Target: DUF4913 domain-containing protein from Rothia (possibly a single domain of it)

Target sequence: MSEFEEPFDEDEIDTVFPNAGEFVQSWLLPVFNRKANGRDVFWCPEWWKHPEAVFRLTSLWRSWEVARAEPATMGSWTRDQLDYHLQILMSSTGPFRYCSLTEHNSERYQRDTAALIKEPPPGVFDMLI

Starting minibinder sequence: MSALARALLRGADRLEALDERLGRLGLKRLTPFGRSTIRQVRAYAESPDADDPEEGRSMAVLLATDTVFETARLRRNAPPDRRAELERVLGQ

A model of the two together, with the target as the first chain:
């Protein structure tokens, strides 16, 4: 195996950004400035208050750090990671649906979450392996 | 400090202690991503914003996710002759 084809090792990466927050604020949003109109495309100025956003944007940061080791893969990363996750996050059914560019709003989101959860019958999952 | 912030700090401390034990034993350590999570959670838990339950829940998701991912990665990558030692460390 040539020295130029070594397998990638996550624990040896020297990250460009110290965390997802710096990645999003310093690079992602400035570089991919997508219009949020509050009608069918949404954003939240305090996105870190949404666990799904933290999960997805942290995943984006980490996959970007990995992808930059092979710059030719950035086109695939943009299509398969960035565009996919931003489409979900910014959609009218996504986590930012009750927010605007100036205001995080969680009350209706929390009611929607509660409505998704019905108490299962006792022991119903005990039949699963 | 809120109960959630205290729990997050305890969790970050446990993960940091794990990283230190792995290092002392010459085992593979946490990734830079896992260490970043420790720093973020600690910064939140020690901040004036530690009373915000929504940010706290986001930090809990981050910490829980990374704890699971890091331990799965450690198990997956453990040399066969070091697996019993790793499991003892993880059980702490």
């Amino acid at each position: 195996m040539s020295e130029f084809e070594e397998p990638f090792d996550e624990d040896e990466i020297d990250t460009v950004f110290p965390n997802a927050g710096e990645f999003v604020q310093s690079w992602l949003l400035p570089v991919f400035n997508r219009k949020a109109n509050g009608r069918d495309v949404f954003w939240c100025p305090e996105w870190w208050k949404h666990p799904e956003a933290v999960f997805r944007l942290t995943s984006l940061w980490r996959s970007w750090e990995v992808a930059r080791a092979e710059p030719a893969t950035m086109g695939s990363w943009t299509r398969d990671q960035l565009d996919y996750h931003l489409q979900i996050l910014m959609s009218s059914t996504g986590p930012f649906r009750y927010c605007s560019l100036t205001e995080h709003n969680s009350e209706r989101y929390q009611r929607d979450t509660a409505a998704l959860i019905k108490e299962p019958p006792p022991g119903v999952f005990d039949m699963l392996i | 400090m809120s109960a959630l912030a205290r729990a997050l700090l305890r969790g970050a401390d446990r993960l940091e202690a794990l990283d230190e034990r792995l290092g002392r034993l010459g085992l593979k350590r946490l990734t830079p991503f896992g260490r970043s999570t420790i720093r973020q959670v600690r910064a939140y838990a020690e901040s004036p914003d530690a009373d915000d339950p929504e940010e706290g829940r986001s930090m809990a998701v981050l910490l829980a996710t990374d704890t699971v991912f890091e331990t799965a990665r450690l198990r997956r990558n453990a040399p066969p002759d070091r697996r019993a030692e790793l499991e003892r460390v993880l059980g702490q």

All structures and binding outcomes here were predicted, with no experimental measurements behind them.

## Variant 1: E54S

The E54S variant was predicted to associate with the target less readily than the baseline, the best design so far and at this point the starting one. In binder helix 3, E54 had rested against target K49 and H104 and hydrogen-bonded to H104 and S106. Serine kept only the K49 contact, probably because it was too short to reach the loop partners. Binder T37 also lost its hydrogen bond to target R62. The replacement was dropped.

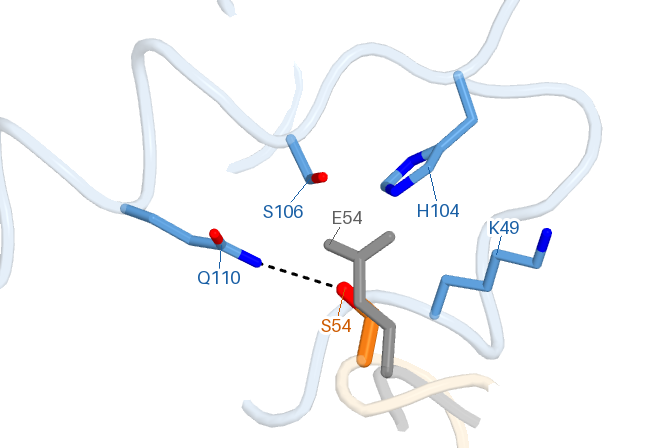
E54S beside target K49, H104, S106 and Q110, with the old side chain in gray, the new one in orange and target residues in blue. Only one of the repeated predictions is pictured each time, with dashes for its possible hydrogen bonds; a bond that most other predictions lack is treated as absent in the text.

## Variant 2: L62F

With L62F installed, the design was predicted to be an inferior binder, and leucine stayed. This helix 3 residue had lain against target T58, and phenylalanine reached V54 as well. However, binder S58 lost its own contact with V54 and T37 its hydrogen bond to target R62, while binder E70 gained a salt bridge to R62. The larger ring may have crowded a well-fitted patch.

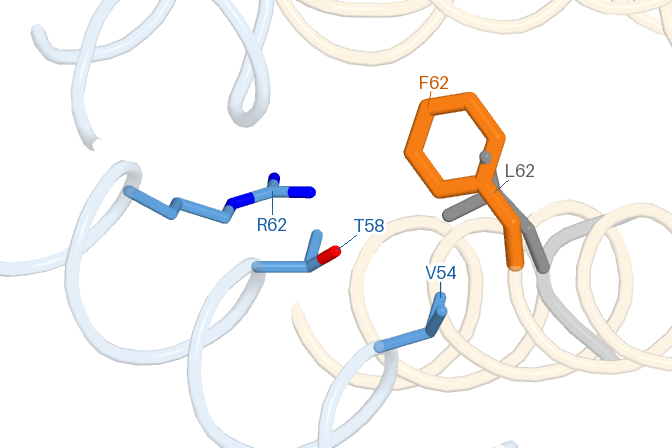
L62F with target V54, T58 and R62.

## Variant 3: R39V

R39V modified helix 2, and the computed affinity held about steady. Arginine had only grazed target P18, and valine made no lasting contact, so there was probably little to lose. A backbone hydrogen bond appeared between binder F33 and target R62 without evident benefit. The baseline was unchanged.

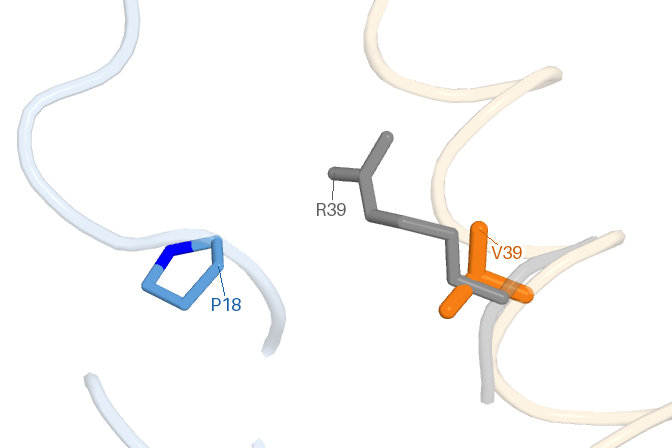
R39V near target P18.

## Variant 4: F33Y

Carrying F33Y, the modelled complex appeared less stable than the baseline. In helix 2, F33 had nestled among target E10, I13, T15, W61, R62 and E65. Tyrosine kept most of these neighbors but lost E10 and I13. Its hydroxyl, which takes up room and is costly to bury without a partner, may have suited the site poorly. Phenylalanine was retained.

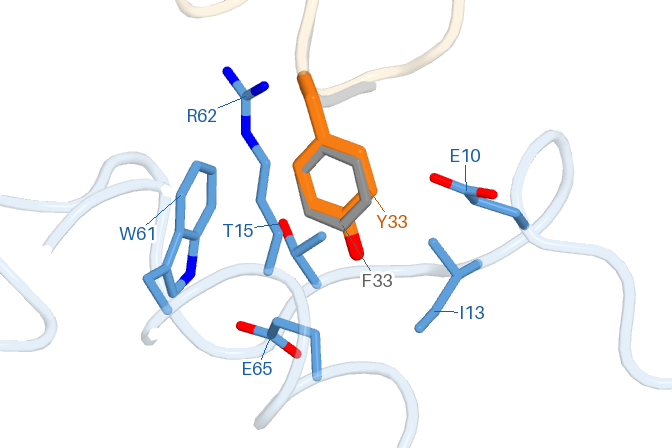
F33Y among target E10, I13, T15, W61, R62 and E65.

## Variant 5: E55F

The E55F variant was predicted to associate more readily than the baseline. Both the old and new side chains lay against target W48 from helix 3, so the likely difference was the quality of that contact: an aromatic ring covers tryptophan's flat, nonpolar face better than a charged carboxylate does. Binder F33 also gained a backbone hydrogen bond to target R62. This variant became the baseline.

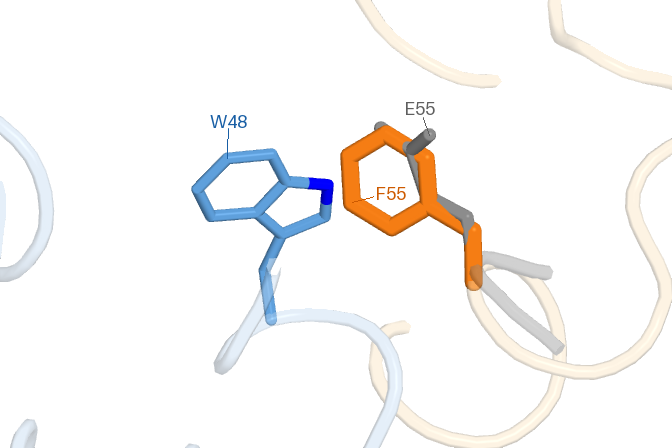
E55F beside target W48.

## Variant 6: F69E

With F69E installed, the design was predicted to be a roughly equivalent binder. F69, in helix 3, had no regular partner on the target, whereas glutamate formed a salt bridge with target R62. That arginine was already paired with binder D66, so another acid may have added little. The replacement was not adopted.

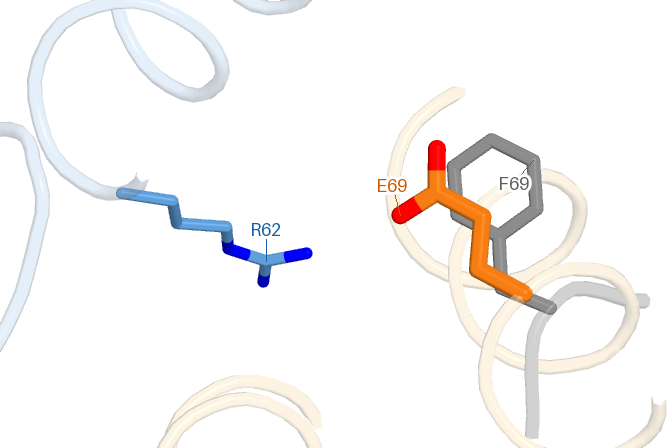
F69E with target R62.

## Variant 7: L25S

L25S altered helix 1, and the predicted affinity stayed about the same. Neither leucine nor serine engaged the target. Elsewhere, binder E54 gained a hydrogen bond to target Q110 and F33 lost its backbone bond to target R62, with no apparent net effect. The baseline kept L25.

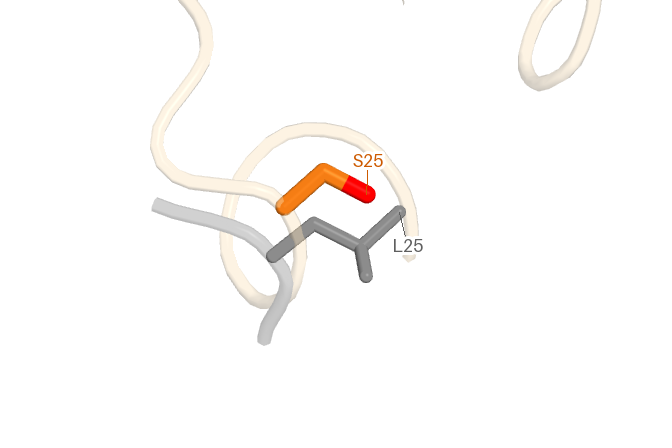
L25S, with no target residue close enough to be drawn.

## Variant 8: F33Y+T65V+R73H

Carrying F33Y+T65V+R73H, the modelled complex appeared far less stable, and the set was discarded. Y33 kept the ring's contacts but lacked the backbone hydrogen bond to target R62. In helix 3, V65 touched target F55 as threonine had, while H73 gave up arginine's salt bridge to target D11 for a simple contact. Binder P32 also lost touch with D11. F33Y had been unfavorable alone and probably contributed, but the other replacements' shares could not be separated.

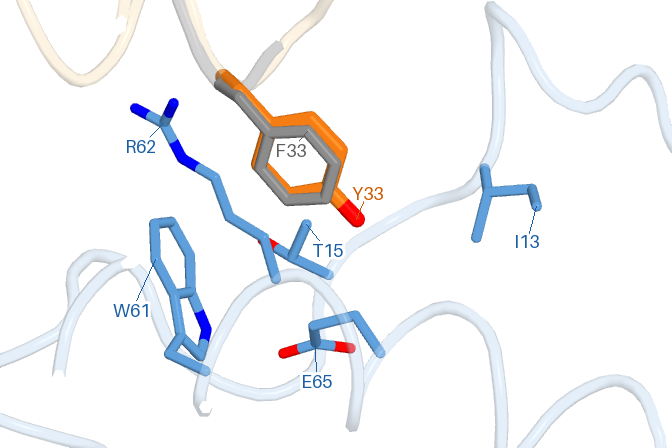
F33Y with target I13, T15, W61, R62 and E65.

## Variant 9: K28R+E54Y+S58N+R73K

The K28R+E54Y+S58N+R73K variant was predicted to associate far less readily and was set aside. It could not be placed reliably on the target, so its new contacts were unknown. In the baseline, the binder's loop residue K28 and helix 3 residue R73 had formed salt bridges with target D11. Binder E54 had hydrogen-bonded to target H104 and S106, and S58 to the backbone of target W48. Both positive charges were preserved, which may point to the bulkier residues at 54 and 58, though no replacement was isolated here.

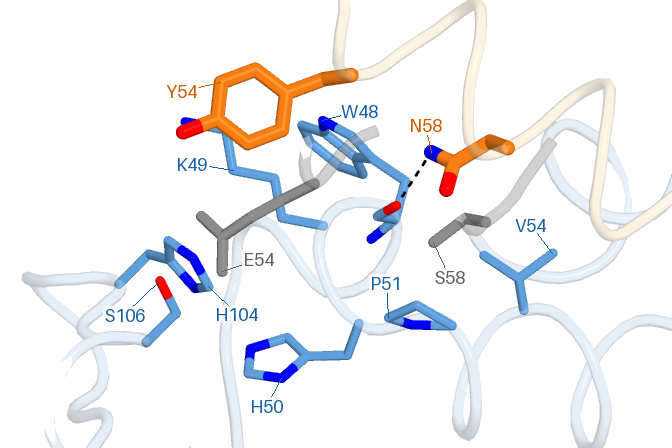
S58N and E54Y with target W48, K49, H50, P51, V54, H104 and S106.

## Variant 10: K28R+D52L+F55R+D66Y

With K28R+D52L+F55R+D66Y installed, the design was predicted to be a far inferior binder and was not kept. R28 held the salt bridge to target D11 and added D9. In a binder loop, D52L removed the salt bridge to target K49. In helix 3, R55 replaced the aromatic partner of target W48, and Y66 leaned on target T58 and R62 in place of aspartate's salt bridge to R62. Binder F33 and T37 also lost their hydrogen bonds to R62. Together, these losses plausibly outweighed the gains, which included binder E54 bonding to target Q110.

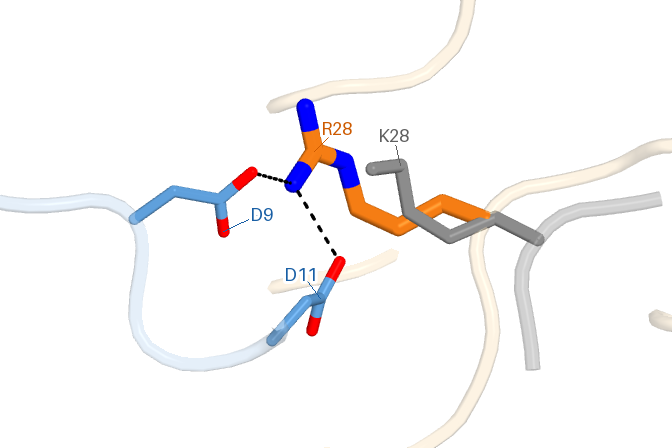
K28R with target D9 and D11.

## Variant 11: F33L+T37E+L62V+R73N

F33L+T37E+L62V+R73N changed helices 2 and 3, and the computed affinity fell sharply, leaving no trustworthy binding arrangement. The replacements removed the ring beside target W61, the hydroxyl bonded to target R62, part of the side chain covering target T58 and the charge paired with target D11. Any of these could have mattered, and none was carried forward.

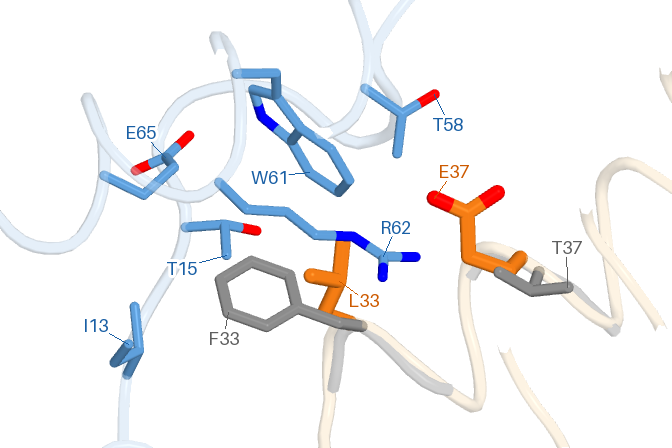
F33L and T37E laid onto the earlier design's pose, with target I13, T15, T58, W61, R62 and E65.

## Variant 12: K28L+S58T+D66N+R73Q

Carrying K28L+S58T+D66N+R73Q, the modelled complex appeared far less stable, and the binder's position was uncertain. Neutral residues replaced binder K28 and R73, which had paired with target D11, and binder D66, which had paired with target R62. Threonine added a methyl group where binder S58 had fitted against target V54 and the W48 backbone. Lost charge pairing was a plausible cause, but could not be separated from crowding at 58. The baseline stood.

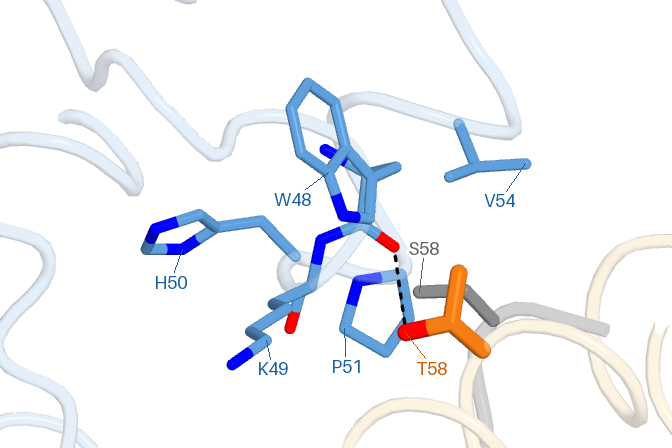
S58T with target W48, K49, H50, P51 and V54.

## Variant 13: R76Y

The R76Y variant was predicted to associate less readily and was dropped. Neither side chain at this helix 3 position made a persistent target contact. Binder F33 lost its backbone hydrogen bond to target R62, but the same loss had been harmless with L25S, so the contacts did not explain the result.

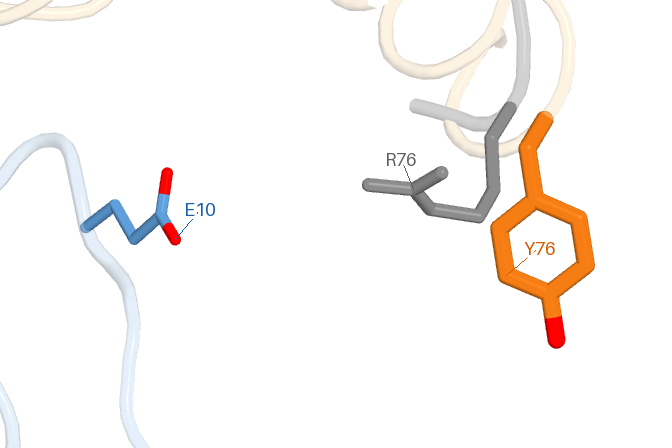
R76Y near target E10.

## Variant 14: Y44F+D49E+V68A

With Y44F+D49E+V68A installed, the design was predicted to be a superior binder and became the baseline. These binder positions, in helix 2, a loop and helix 3 respectively, did not engage the target before or after. The only contact change was the loss of F33's backbone bond to target R62. An effect on the binder's own fold was possible, but the contacts offered no explanation and no single replacement could be credited.

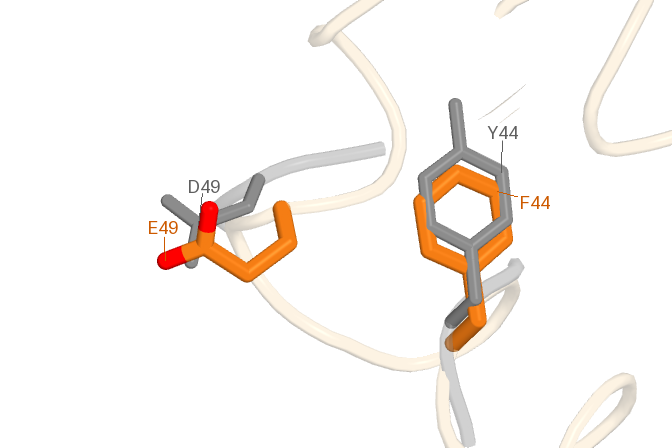
Y44F and D49E, with no target residue close enough to be drawn.

## Variant 15: E54Y

E54Y modified helix 3, and the predicted affinity fell. Tyrosine lay against target K49, S106 and Q110, but lost the contact with H104 and the hydrogen bonds to H104 and S106. Serine had lost the same bonds, suggesting that this site needed glutamate's combination of reach and hydrogen-bond acceptors, for which bulk was no substitute. E54 remained.

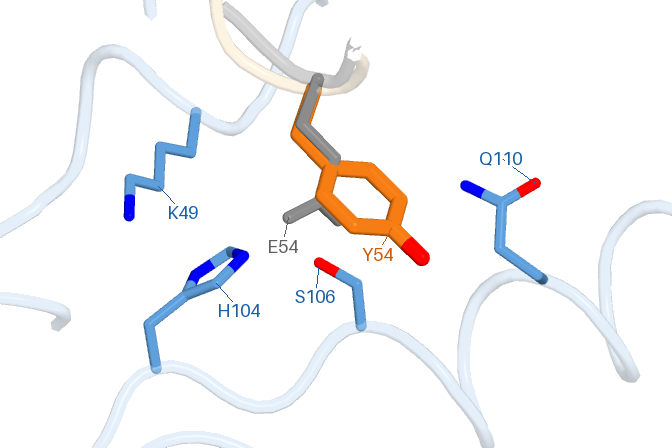
E54Y with target K49, H104, S106 and Q110.

## Variant 16: K28R+P32R+F55Y+Q92R

Carrying K28R+P32R+F55Y+Q92R, the modelled complex appeared far less stable and had no dependable geometry. Binder K28 had formed a salt bridge with target D11, P32 had rested against D11 from helix 2, and F55 had covered target W48. The terminal Q92 had no partner. A long arginine at 32 may have been hard to accommodate, but the cause was unresolved, and the set was discarded.

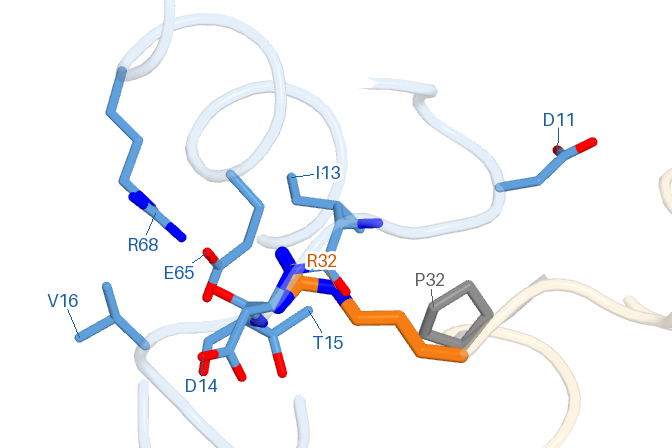
P32R laid onto the earlier design's pose, with target D11, I13, D14, T15, V16, E65 and R68.

## Variant 17: L25S

The L25S variant, made this time on the newer baseline, was predicted to associate about as readily as that design. Position 25 again stayed clear of the target, and no contacts changed elsewhere, consistent with a residue outside the binding surface. Leucine was retained.

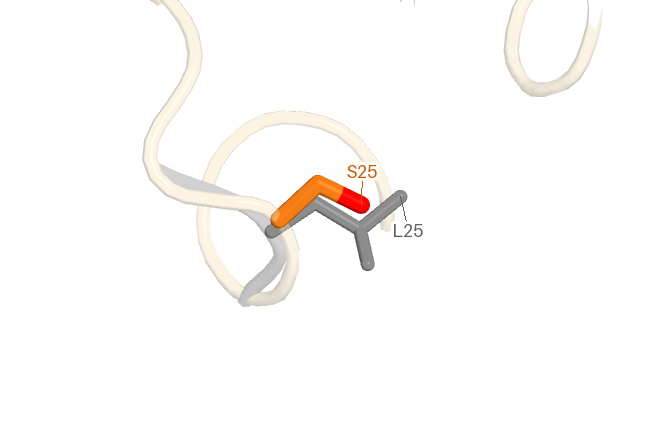
L25S, with no target residue near enough to be shown.

## Variant 18: P32L+F33E+R57A+T65V

With P32L+F33E+R57A+T65V installed, the design was predicted to be a far inferior binder, and it shifted on the target. L32 touched target E12 where proline had touched D11. E33 kept target T15, W61 and R62 but lost I13 and E65. In helix 3, R57A removed a side chain that had only brushed target P51 and Q110, and V65 added target T58 to its F55 contact. Binder E54 lost its packing against target H104, while new contacts included a salt bridge from binder R35 to target D9. Putting a carboxylate in the ring's place, near the target's acidic E65, was a plausible but unproven cause. None of the set was kept.

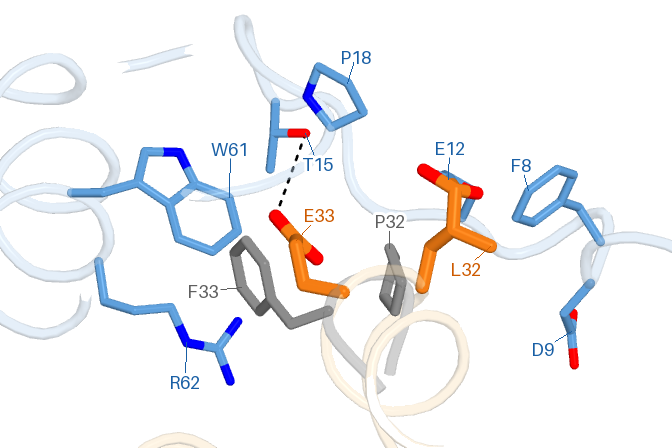
F33E and P32L with target F8, D9, E12, T15, P18, W61 and R62.

## Variant 19: P32N+T67I+F69E+R73H

P32N+T67I+F69E+R73H altered helices 2 and 3, and the computed affinity rose, making this the new baseline. N32 exchanged proline's contact with target D11 for a hydrogen bond to the backbone of target I13, which binder F33 no longer touched. E69 formed a salt bridge with target R62, and position 67 stayed away from the target. H73 only skimmed target D9, E10 and D11, giving up arginine's salt bridges to E10 and D11, so those were evidently dispensable here. Since F69E alone had been neutral on an earlier baseline, the N32 bond was an attractive explanation, but the gain belonged to the whole set.

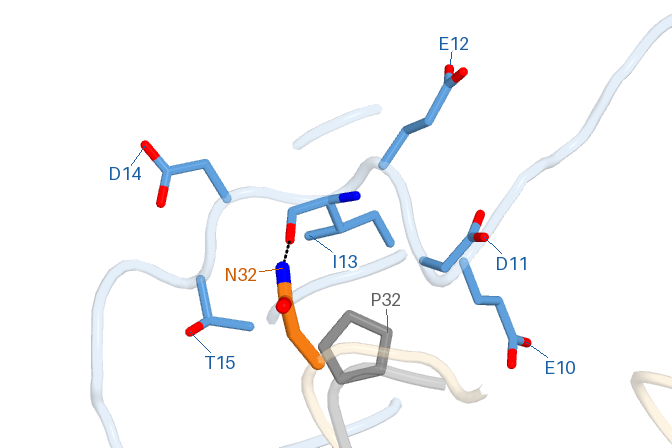
P32N with target E10, D11, E12, I13, D14 and T15.

## The resulting design

Variant 19 was the best design overall, carrying P32N+Y44F+D49E+E55F+T67I+V68A+F69E+R73H. It was predicted to bind far better than the starting design, with a confidently modelled interface.

Final sequence: MSALARALLRGADRLEALDERLGRLGLKRLTNFGRSTIRQVRAFAESPEADDPEFGRSMAVLLATDIAEETAHLRRNAPPDRRAELERVLGQ

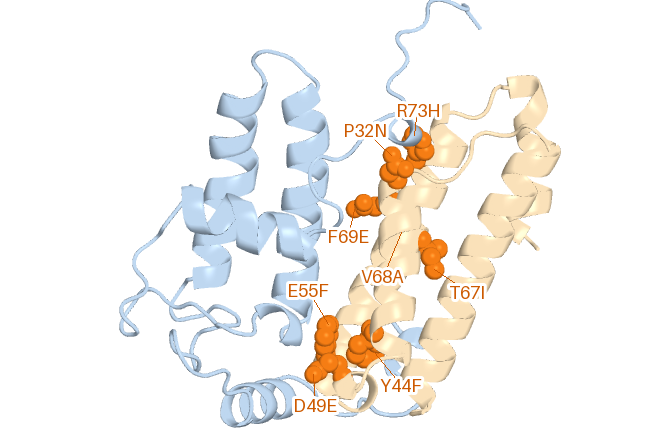
The whole final complex, with the target in pale blue, the binder in pale orange and side chains that differ from the start as orange spheres.

## What the target wants from a binder

The predictions favored phenylalanine at binder 33, against target T15, W61, R62 and E65, and at binder 55, against target W48. They also favored glutamate at binder 54, hydrogen-bonded to target H104 and S106, and leucine over phenylalanine at binder 62, against target T58. Single replacements supported each of these preferences.

The other contacts of the best model had less direct support. Binder K28 paired with target D9 and D11, D52 with target K49, and D66 and E69 with target R62, which also hydrogen-bonded to binder T37. The small polar binder residues N32, S36 and S58 bonded to the target backbone at I13, P18 and W48 respectively. Binder V61 and T65 covered target F55.

The predictions argued against tyrosine at binder 33, serine or tyrosine at 54, extra bulk at 62 and tyrosine at 76, the last for unclear reasons. Every variant that altered several of the binder's salt-bridging residues at once was predicted to bind far worse. The tested replacements at binder 25 and 39 made little difference, and an added salt bridge did not by itself ensure better predicted binding.